Biochemist: The target is ABC-three component system middle component 2 from Proteus mirabilis. What problem does its surface pose for a small helical binder?

Structural biologist: It mixes two chemistries. The target's I18, L22, Y86, F91 and F112 offer a greasy patch, while its E19, E107, E108, E118 and E119 surround that patch with negative charge. A binder has to bury oily side chains and still satisfy the acids. Everything we discuss, structures and outcomes alike, is computed; none of it has been measured.

Biochemist: Here are the two chains.

Target sequence: MGEIMKKINMENPFNNNIEYGLRAILLLQAMYPKKCDLDLLSYLDYIVVHSGDFDQELCSLHAPIPNRKNEVFIRRSLLENGLKLYSNYCFVKPIYEPNGIFYELTEECEPFLDSLSEEYTKQVKLRAKWVVEKYSLMNLKELKEELKNTTEPVSSEIAFHMSISKEER

Starting binder: MSSKRDEKISIIFILDFVNLVRKGKFKNEKDALKSLASKDDETEKYIGEILDDDEVAKRDVDMKKGLLKIVKIILKKR

This is the structural model for those sequences.
């Protein structure tokens, strides 16, 4: 039957949930035993897919994206929905604490991740290990500052806007 | 690029399989795999390679091992 092919050709939300949830889970695997909230996962995922902006020896997995307010919101939402998808299959569970909601992998998740052998997953795993080694000692506040200092400079974005037609806000 | 699509296909297959195992009343992981393999040609091809030893099945060893481990954990927790 073509049921699997139908899901691949399905609406973008399901397809996106598979992809973003996979990266979130791989980041959680690399971060173990440190727990992650959604905000930390969002910043780490940005660095993983744009790794070429942070290390000269890595290639980015995604095309460059202007630093827009909507992109940050969209990424966080996609990661949350991805985690919800895998939580429904009992591969991840939320942990509710007084200071927020954190995520951890279930026992089933390790053999699930070990069964994924395509090059894409290998390349994400490599970058997840790299980003954790580079940034794992930073708290969220420090990571936000580092991201601001290391990504495309604001002056480049401003100059880019000055050279092209300006969008209404 | 095709490796991202191929991985998504593998994930969807595993998620659908996991869902069937959780909803079904299978005694063991091999019984569940055989039941899923009999449902359609695309699923039968993929699952048949997991259950049978041949040259193609060797290329999917990681997938076969992973699926069996996942199903064992699911059935054990029942």
């Amino acid at each position: 039957m073509g049921e699997i092919m139908k899901k691949i050709n399905m609406e973008n939300p399901f397809n996106n949930n598979i992809e973003y949830g996979l990266r979130a889970i791989l980041l959680l695997q690399a971060m173990y035993p440190k727990k992650c909230d959604l905000d930390l996962l969002s910043y780490l995922d940005y660095i993983v897919v744009h790794s070429g902006d942070f290390d000269q020896e890595l290639c980015s997995l995604h095309a460059p994206i202007p630093n827009r307010k909507n992109e940050v919101f969209i990424r966080r939402s996609l990661l949350e929905n991805g985690l919800k998808l895998y939580s429904n299959y009992c591969f991840v569970k939320p942990i509710y604490e007084p200071n927020g909601i954190f995520y951890e992998l279930t026992e089933e998740c390790e053999p699930f991740l070990d069964s994924l052998s395509e090059e894409y997953t290998k390349q994400v795993k490599l970058r997840a290990k790299w980003v954790v080694e580079k940034y794992s000692l930073m708290n969220l506040k420090e990571l936000k500052e580092e991201l601001k200092n290391t990504t495309e400079p604001v002056s480049s974005e401003i100059a880019f806007h000055m050279s092209i037609s300006k969008e209404e806000r | 690029m095709s490796s991202k699509r191929d991985e998504k296909i593998s994930i969807i297959f595993i998620l659908d399989f996991v869902n069937l195992v959780r909803k079904g009343k299978f005694k063991n992981e091999k019984d569940a795999l055989k039941s899923l393999a009999s449902k359609d040609d695309e699923t039968e091809k993929y699952i048949g390679e997991i259950l049978d030893d041949d040259e193609v099945a060797k290329r999917d060893v990681d997938m076969k091992k992973g699926l069996l481990k996942i199903v064992k954990i699911i059935l054990k927790k029942r």

Structural biologist: That start is our first incumbent. Each design is compared with the incumbent and replaces it only if it is predicted to be better.

Biochemist: R22 sits on the binder's helix 1. How does the R22->H variant compare with the incumbent in its affinity for the target?

Structural biologist: It is predicted to fall far short. R22 hydrogen-bonds to the backbone of the target's Y89, rests against C90 and forms a salt bridge with E108. With H22 the model no longer places the residue reliably, so there are no new contacts to read. Histidine is shorter and often uncharged, so it is probably a poor stand-in beside an acid.

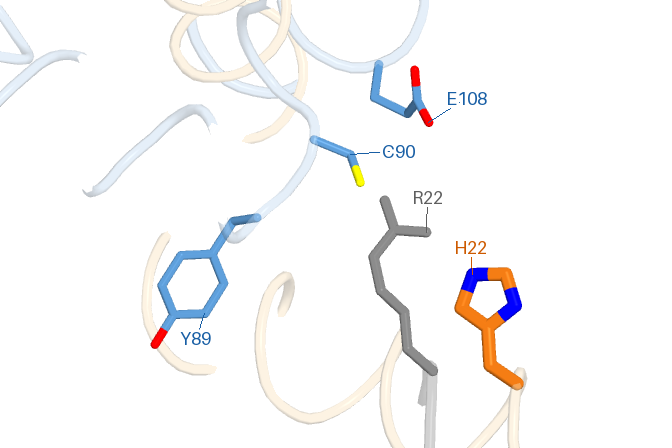
R22->H on the binder, with the old side chain in gray, the new one in orange and the target's Y89, C90 and E108 in blue. In every panel, a dashed line is a polar contact in that particular model; the text goes by what most predictions agree on, which may be fewer bonds.

Biochemist: Would I12->V+I73->L, on helices 1 and 3, make the binder better?

Structural biologist: Probably not; it looks unchanged. V12 keeps the target's I4 and K7 but loses I8 and F14, while L73 still lies against E107 and E108. Elsewhere, the binder's R22 trades the backbone of Y89 for that of N88 and drops its salt bridge with E108. Both changes swap one greasy side chain for another, which may be why so little moves.

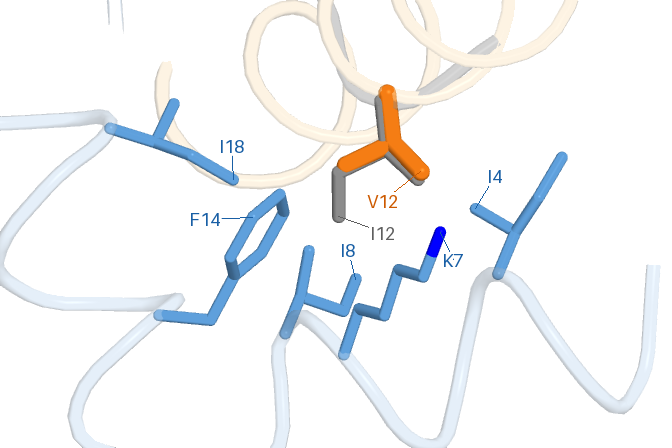
I12->V on the binder, with the target's I4, K7, I8, F14 and I18.

Biochemist: If D40->S went into helix 2, would the complex be more or less stable?

Structural biologist: More stable, by prediction, so S40 is carried forward. The contacts at this position don't explain it: D40 only grazes the target's M1, and S40 has no lasting contact at all. Nearby, the binder's T43 now meets M1 and its Y46 meets M5, which may contribute.

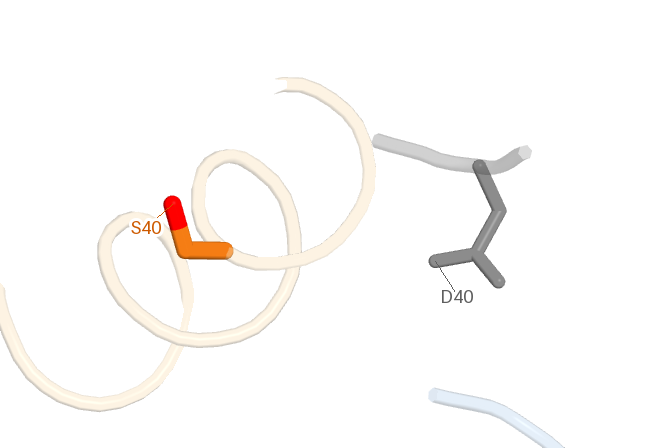
D40->S on the binder, with the old binder laid onto the new pose and no target residue close enough to be drawn.

Biochemist: Position 73 again, this time alone and with a charge. How does I73->K compare with the incumbent?

Structural biologist: It is predicted to fall short. I73 touches the target's E107 and E108; K73 touches both and adds P111, yet forms no salt bridge with either acid. The binder's R22 also loses its salt bridge with E108, and T43 lets go of M1. A second positive charge may disturb R22, but I12->V+I73->L lost that same salt bridge at no predicted cost, so this is at best part of the answer.

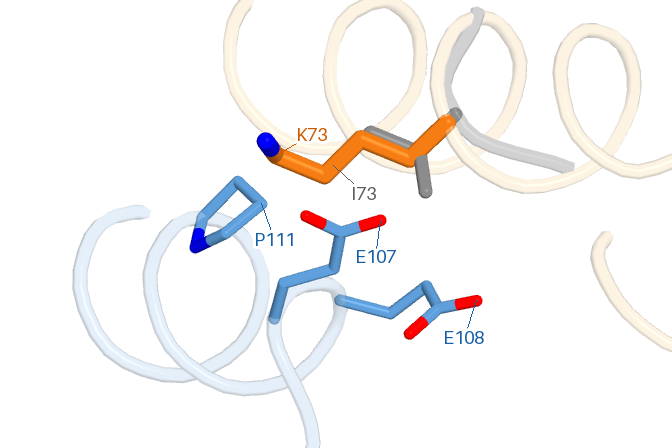
I73->K on the binder, with the target's E107, E108 and P111.

Biochemist: Would E7->Q+I70->L, on helices 1 and 3, make the binder better?

Structural biologist: Probably not; it looks unchanged. E7 touches the target's L116, E118 and T121, with hydrogen bonds to T121 and the backbone of E118. Q7 touches L22, E118 and Y120 and hydrogen-bonds to E118 and T121. L70 keeps I70's contacts with F91, P111 and F112 and adds E108. Glutamine is about as long as glutamate and still polar, so a near tie is plausible.

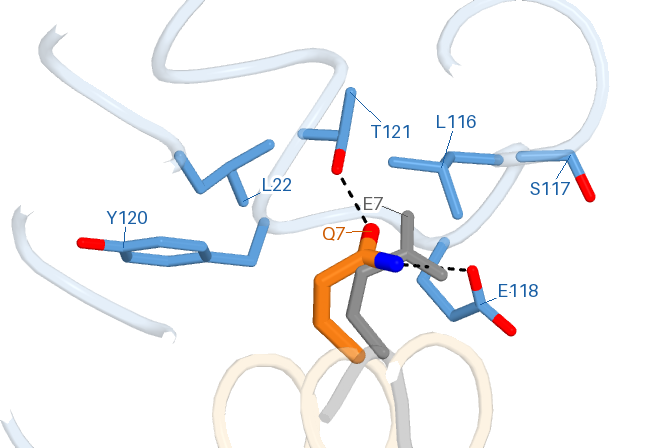
E7->Q on the binder, with the target's L22, L116, S117, E118, Y120 and T121.

Biochemist: If I11->T went into helix 1, would the complex be more or less stable?

Structural biologist: Less stable, by prediction. I11 reaches the target's I18, L22, Y86, F112 and L116. T11 keeps only I18, and the binder settles in a different pose. Threonine is smaller and more polar, so it probably fills a greasy site poorly.

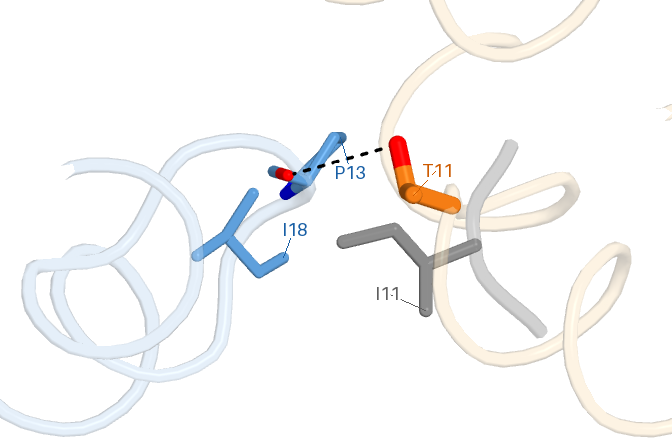
I11->T on the binder, with the old binder laid onto the new pose and the target's P13 and I18.

Biochemist: Next is G24->N+D62->S, a loop position and one on helix 3. How does that variant compare with the incumbent?

Structural biologist: It is expected to be the weaker binder. The contacts don't say why: neither G24 nor N24 has a lasting one, and D62's slight contact with the target's S115 becomes an equally slight one with S115 and S117. Asparagine is less flexible than glycine, which could matter in a loop, but the pair can't be separated here.

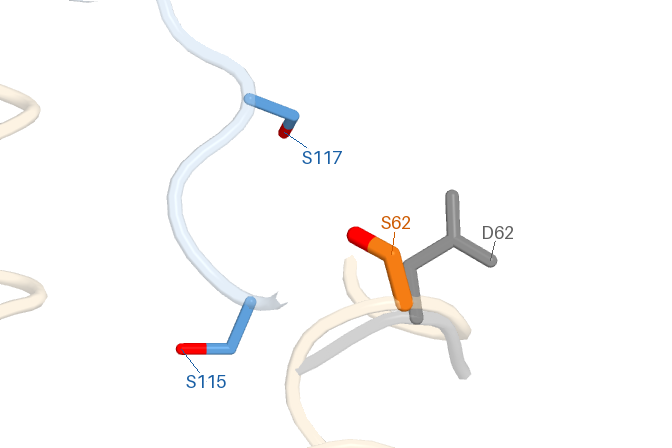
D62->S on the binder, with the target's S115 and S117.

Biochemist: Would L15->Y+R59->F, on helices 1 and 3, make the binder better?

Structural biologist: Probably not; it looks far worse. Y15 actually gains contacts: L15 meets the target's Y89 and F91, while Y15 adds L85 and Y86, with a hydrogen bond to Y86. But R59 has a salt bridge with E118, and F59 has no lasting contact. The binder's S3 also loses its hydrogen bond to the backbone of Y120, and I11 loses L22. Phenylalanine can't replace a charge pair, though tyrosine's extra bulk may share the blame.

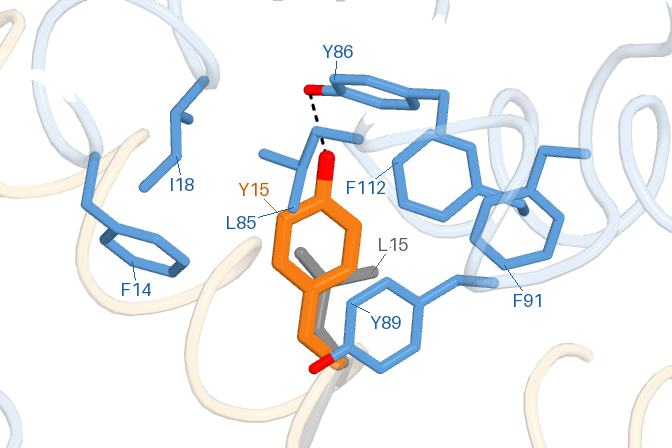
L15->Y on the binder, with the target's F14, I18, L85, Y86, Y89, F91 and F112.

Biochemist: If E7->L+I70->L went into the binder, would the complex be more or less stable?

Structural biologist: About equally stable, by prediction. L7 gives up both of E7's hydrogen bonds but touches the target's L22, L116, E118 and Y120. L70 again adds E108 to the contacts of I70. Greasy contact at position 7 may offset the lost polar ones.

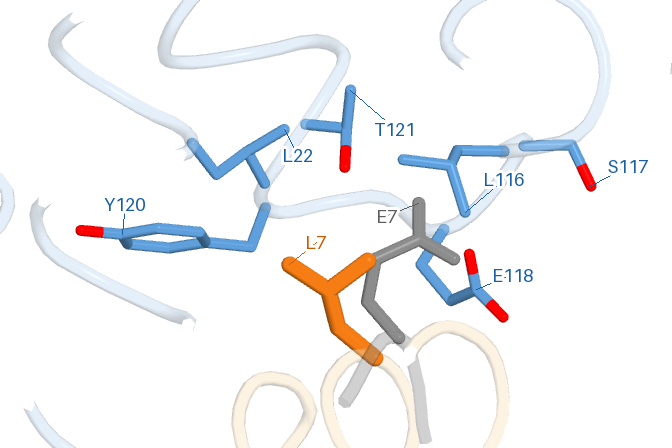
E7->L on the binder, with the target's L22, L116, S117, E118, Y120 and T121.

Biochemist: How does K8->L+I73->Y, on helices 1 and 3, compare with the incumbent?

Structural biologist: It is predicted to fall far short. K8 forms a salt bridge with the target's E19, hydrogen-bonds to N15 and lies along I8 and I18. L8 keeps only I18 and an uncharged contact with E19. Y73 holds E108 but loses E107, and the binder's R22 loses its salt bridge with E108. Leucine can't answer E19's charge, a likely part of the loss, but the two changes came together.

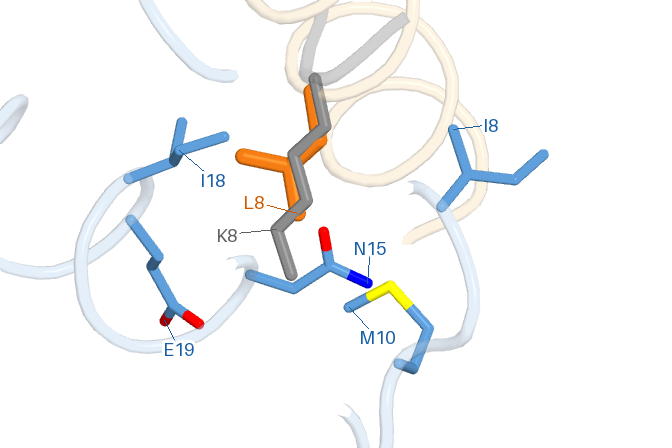
K8->L on the binder, with the target's I8, M10, N15, I18 and E19.

Biochemist: Would E7->D+V18->I, both on helix 1, make the binder better?

Structural biologist: Probably not; it looks worse. D7 keeps only E118 of E7's contacts and neither hydrogen bond. I18 on the binder firms up V18's slight contact with the target's Y89 and F91. Elsewhere, the binder's K4 loses its salt bridge with E19. Aspartate has glutamate's charge on a shorter side chain, so lost reach is a fair suspicion.

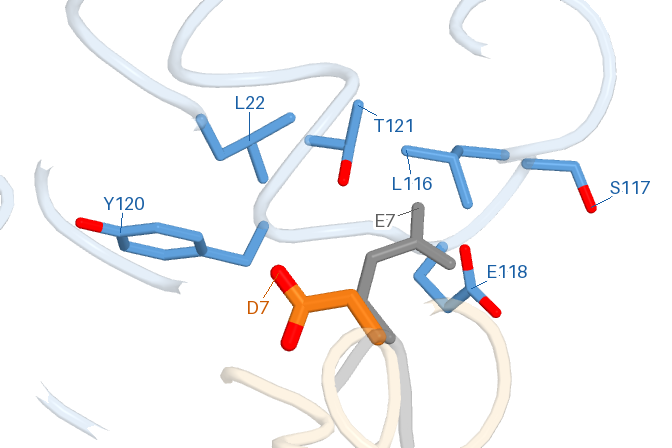
E7->D on the binder, with the target's L22, L116, S117, E118, Y120 and T121.

Biochemist: If D6->V+E7->Q went into helix 1, would the complex be more or less stable?

Structural biologist: More stable, by prediction, and both changes are carried forward. D6 lies against the target's E118, two negative charges close together; V6 keeps the contact without the charge. Q7 touches L22, E118 and Y120 and keeps the hydrogen bond to T121. The binder's S3 gains a hydrogen bond to the backbone of E119, although K8 loses its contacts with I8 and N15. Relief of repulsion at E118 is the likely reason, but no design tests D6->V alone.

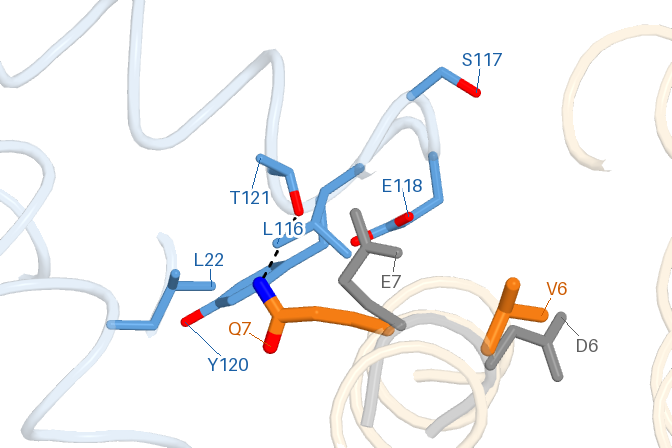
D6->V+E7->Q on the binder, with the target's L22, L116, S117, E118, Y120 and T121.

Biochemist: How does R5->E+K58->E, on helices 1 and 3, compare with this new incumbent?

Structural biologist: It is predicted to match it closely. R5 has only slight contact with the target's M5, I8 and N9, and E5 keeps a trace of I8. K58 just grazes S117, and E58 has no lasting contact. With so little touching, even reversed charges may count for little.

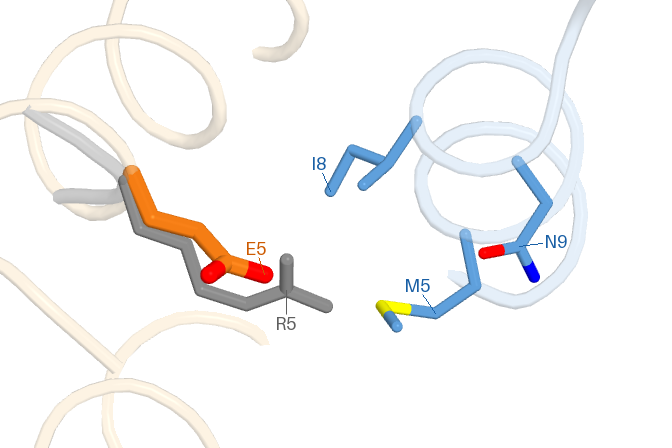
R5->E on the binder, with the target's M5, I8 and N9.

Biochemist: Would Q7->S+I70->L make the binder better?

Structural biologist: Probably not; it looks far worse. Q7's contacts with the target's L22 and Y120 and its hydrogen bond to T121 all go, leaving S7 a faint touch on E118. L70 keeps F91 and P111, gains E108 and loses F112. The pose shifts, and the binder's S3 loses its hydrogen bonds to the backbones of E119 and Y120. I70->L sat in two earlier designs that held level, so the short serine is the likelier culprit, though not a proven one.

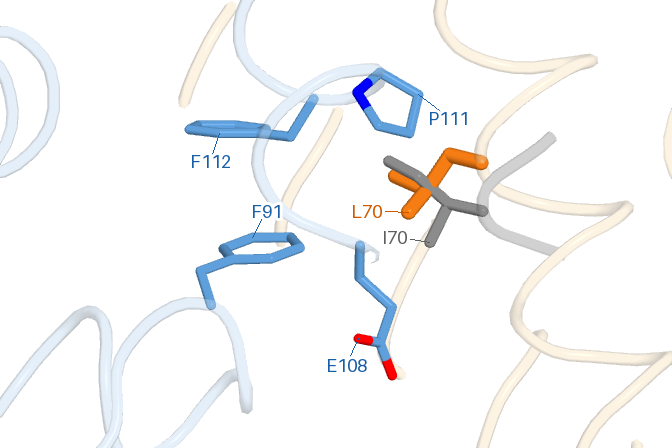
I70->L on the binder, with the target's F91, E108, P111 and F112.

Biochemist: If L20->E+D62->S went into helices 1 and 3, would the complex be more or less stable?

Structural biologist: About equally stable, by prediction. Position 20 has no lasting contact before or after. D62 hydrogen-bonds to the target's S117, whereas S62 only skims D114, S115 and S117. That hydrogen bond is apparently worth little, unless L20->E hides its loss.

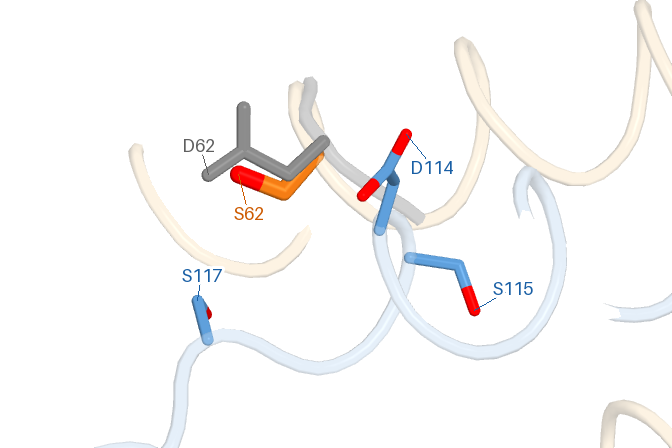
D62->S on the binder, with the target's D114, S115 and S117.

Biochemist: How does K76->R, on helix 3, compare with the incumbent?

Structural biologist: The two are predicted to be level. K76 has no lasting contact, while R76 forms a salt bridge with the target's E107. Charged groups give up water to pair, which may cancel the gain.

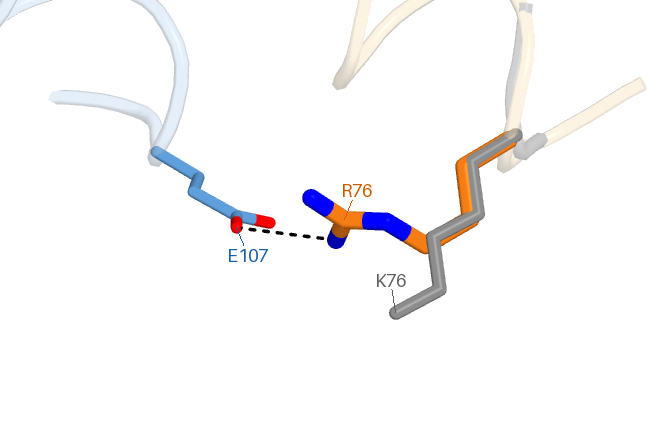
K76->R on the binder, with the target's E107.

Biochemist: Would I11->M make the binder better?

Structural biologist: Probably not; it looks far worse. Yet M11 keeps the target's I18, Y86, F112 and L116, losing only L22, and the binder's S3 loses Y120. So small a change in contacts doesn't account for so large a drop. Methionine is more flexible than isoleucine, and holding it still may carry a cost.

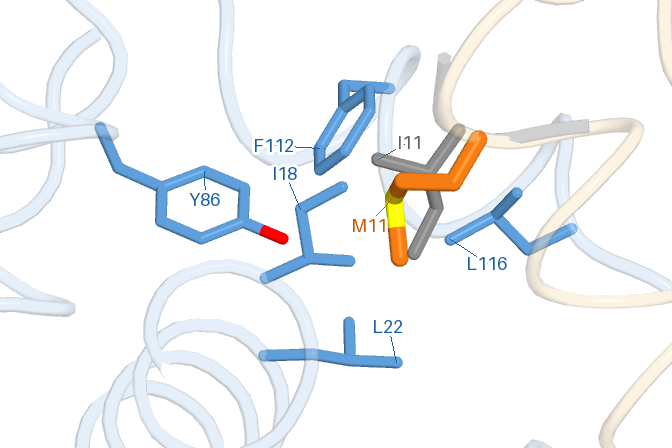
I11->M on the binder, with the target's I18, L22, Y86, F112 and L116.

Biochemist: If R5->K+G66->S went into helices 1 and 3, would the complex be more or less stable?

Structural biologist: Less stable, by prediction. K5 keeps just a trace of the target's M5. S66 turns G66's light contact with P111 and S115 into a firm one, with a hydrogen bond to the backbone of P111. Meanwhile the binder's S3 and Q7 both lose Y120, and R22 moves from the backbone of Y89 to that of N88. Serine is bulkier than glycine, so it may push neighbors out of place, but the contacts don't settle it.

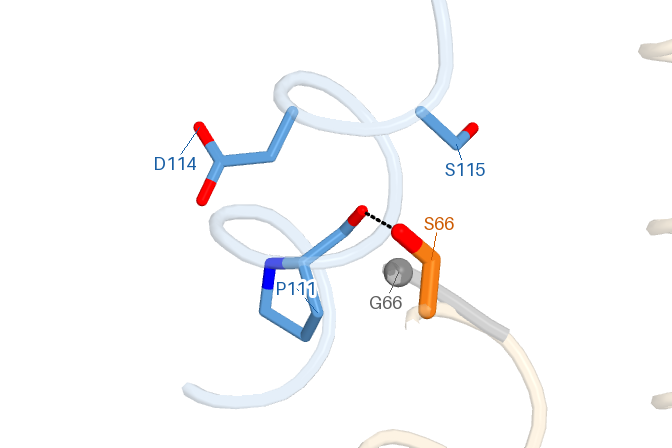
G66->S on the binder, with the target's P111, D114 and S115.

Biochemist: Which design is left as the overall best?

Structural biologist: The start plus D40->S, D6->V and E7->Q. It is predicted to bind far better than the start.

Final binder: MSSKRVQKISIIFILDFVNLVRKGKFKNEKDALKSLASKSDETEKYIGEILDDDEVAKRDVDMKKGLLKIVKIILKKR

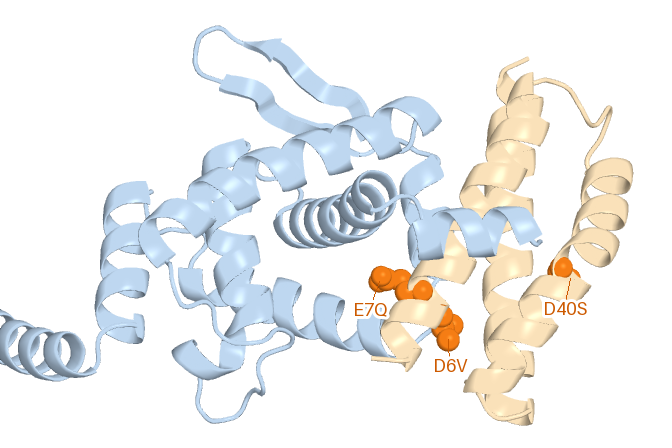
The whole final complex, with the target in pale blue, the binder in pale orange and the side chains that differ from the start as orange spheres.

Biochemist: So what does this target want from a binder?

Structural biologist: The predictions favor a greasy center on helix 1. Position 11 carries the most contacts there and wants isoleucine: threonine and methionine, each tried alone, both lose. Leucine at 15 belongs to the same surface, and tyrosine there did badly, though alongside the loss of R59.

Biochemist: And around that center?

Structural biologist: Positive charge where the target's acids sit. R22, facing E108 and the backbone of Y89, is the clearest case, since histidine alone costs a great deal. K8, facing E19, looks similar, but its only replacement came with I73->Y. More charge isn't automatically better: K73 hurts, and R76 adds a salt bridge for no predicted gain.

Biochemist: What about the stretch near E118?

Structural biologist: Avoid a negative charge at position 6; valine is favored there, with the caution that it arrived with E7->Q. Position 7 seems to want length more than one particular chemistry. Glutamate, glutamine and leucine all serve, while the designs with aspartate or serine fall behind, each with a partner change.

Biochemist: Where is there freedom, and where not?

Structural biologist: Positions 12 and 70 appear to accept a similar greasy residue, and 73 accepts leucine. Position 5 matters little as glutamate. I would be wary of replacing G24 or G66, since both designs that did so lose, though neither glycine was tested alone. S40 helps for reasons the contacts don't show, so treat it as an observation, not a rule.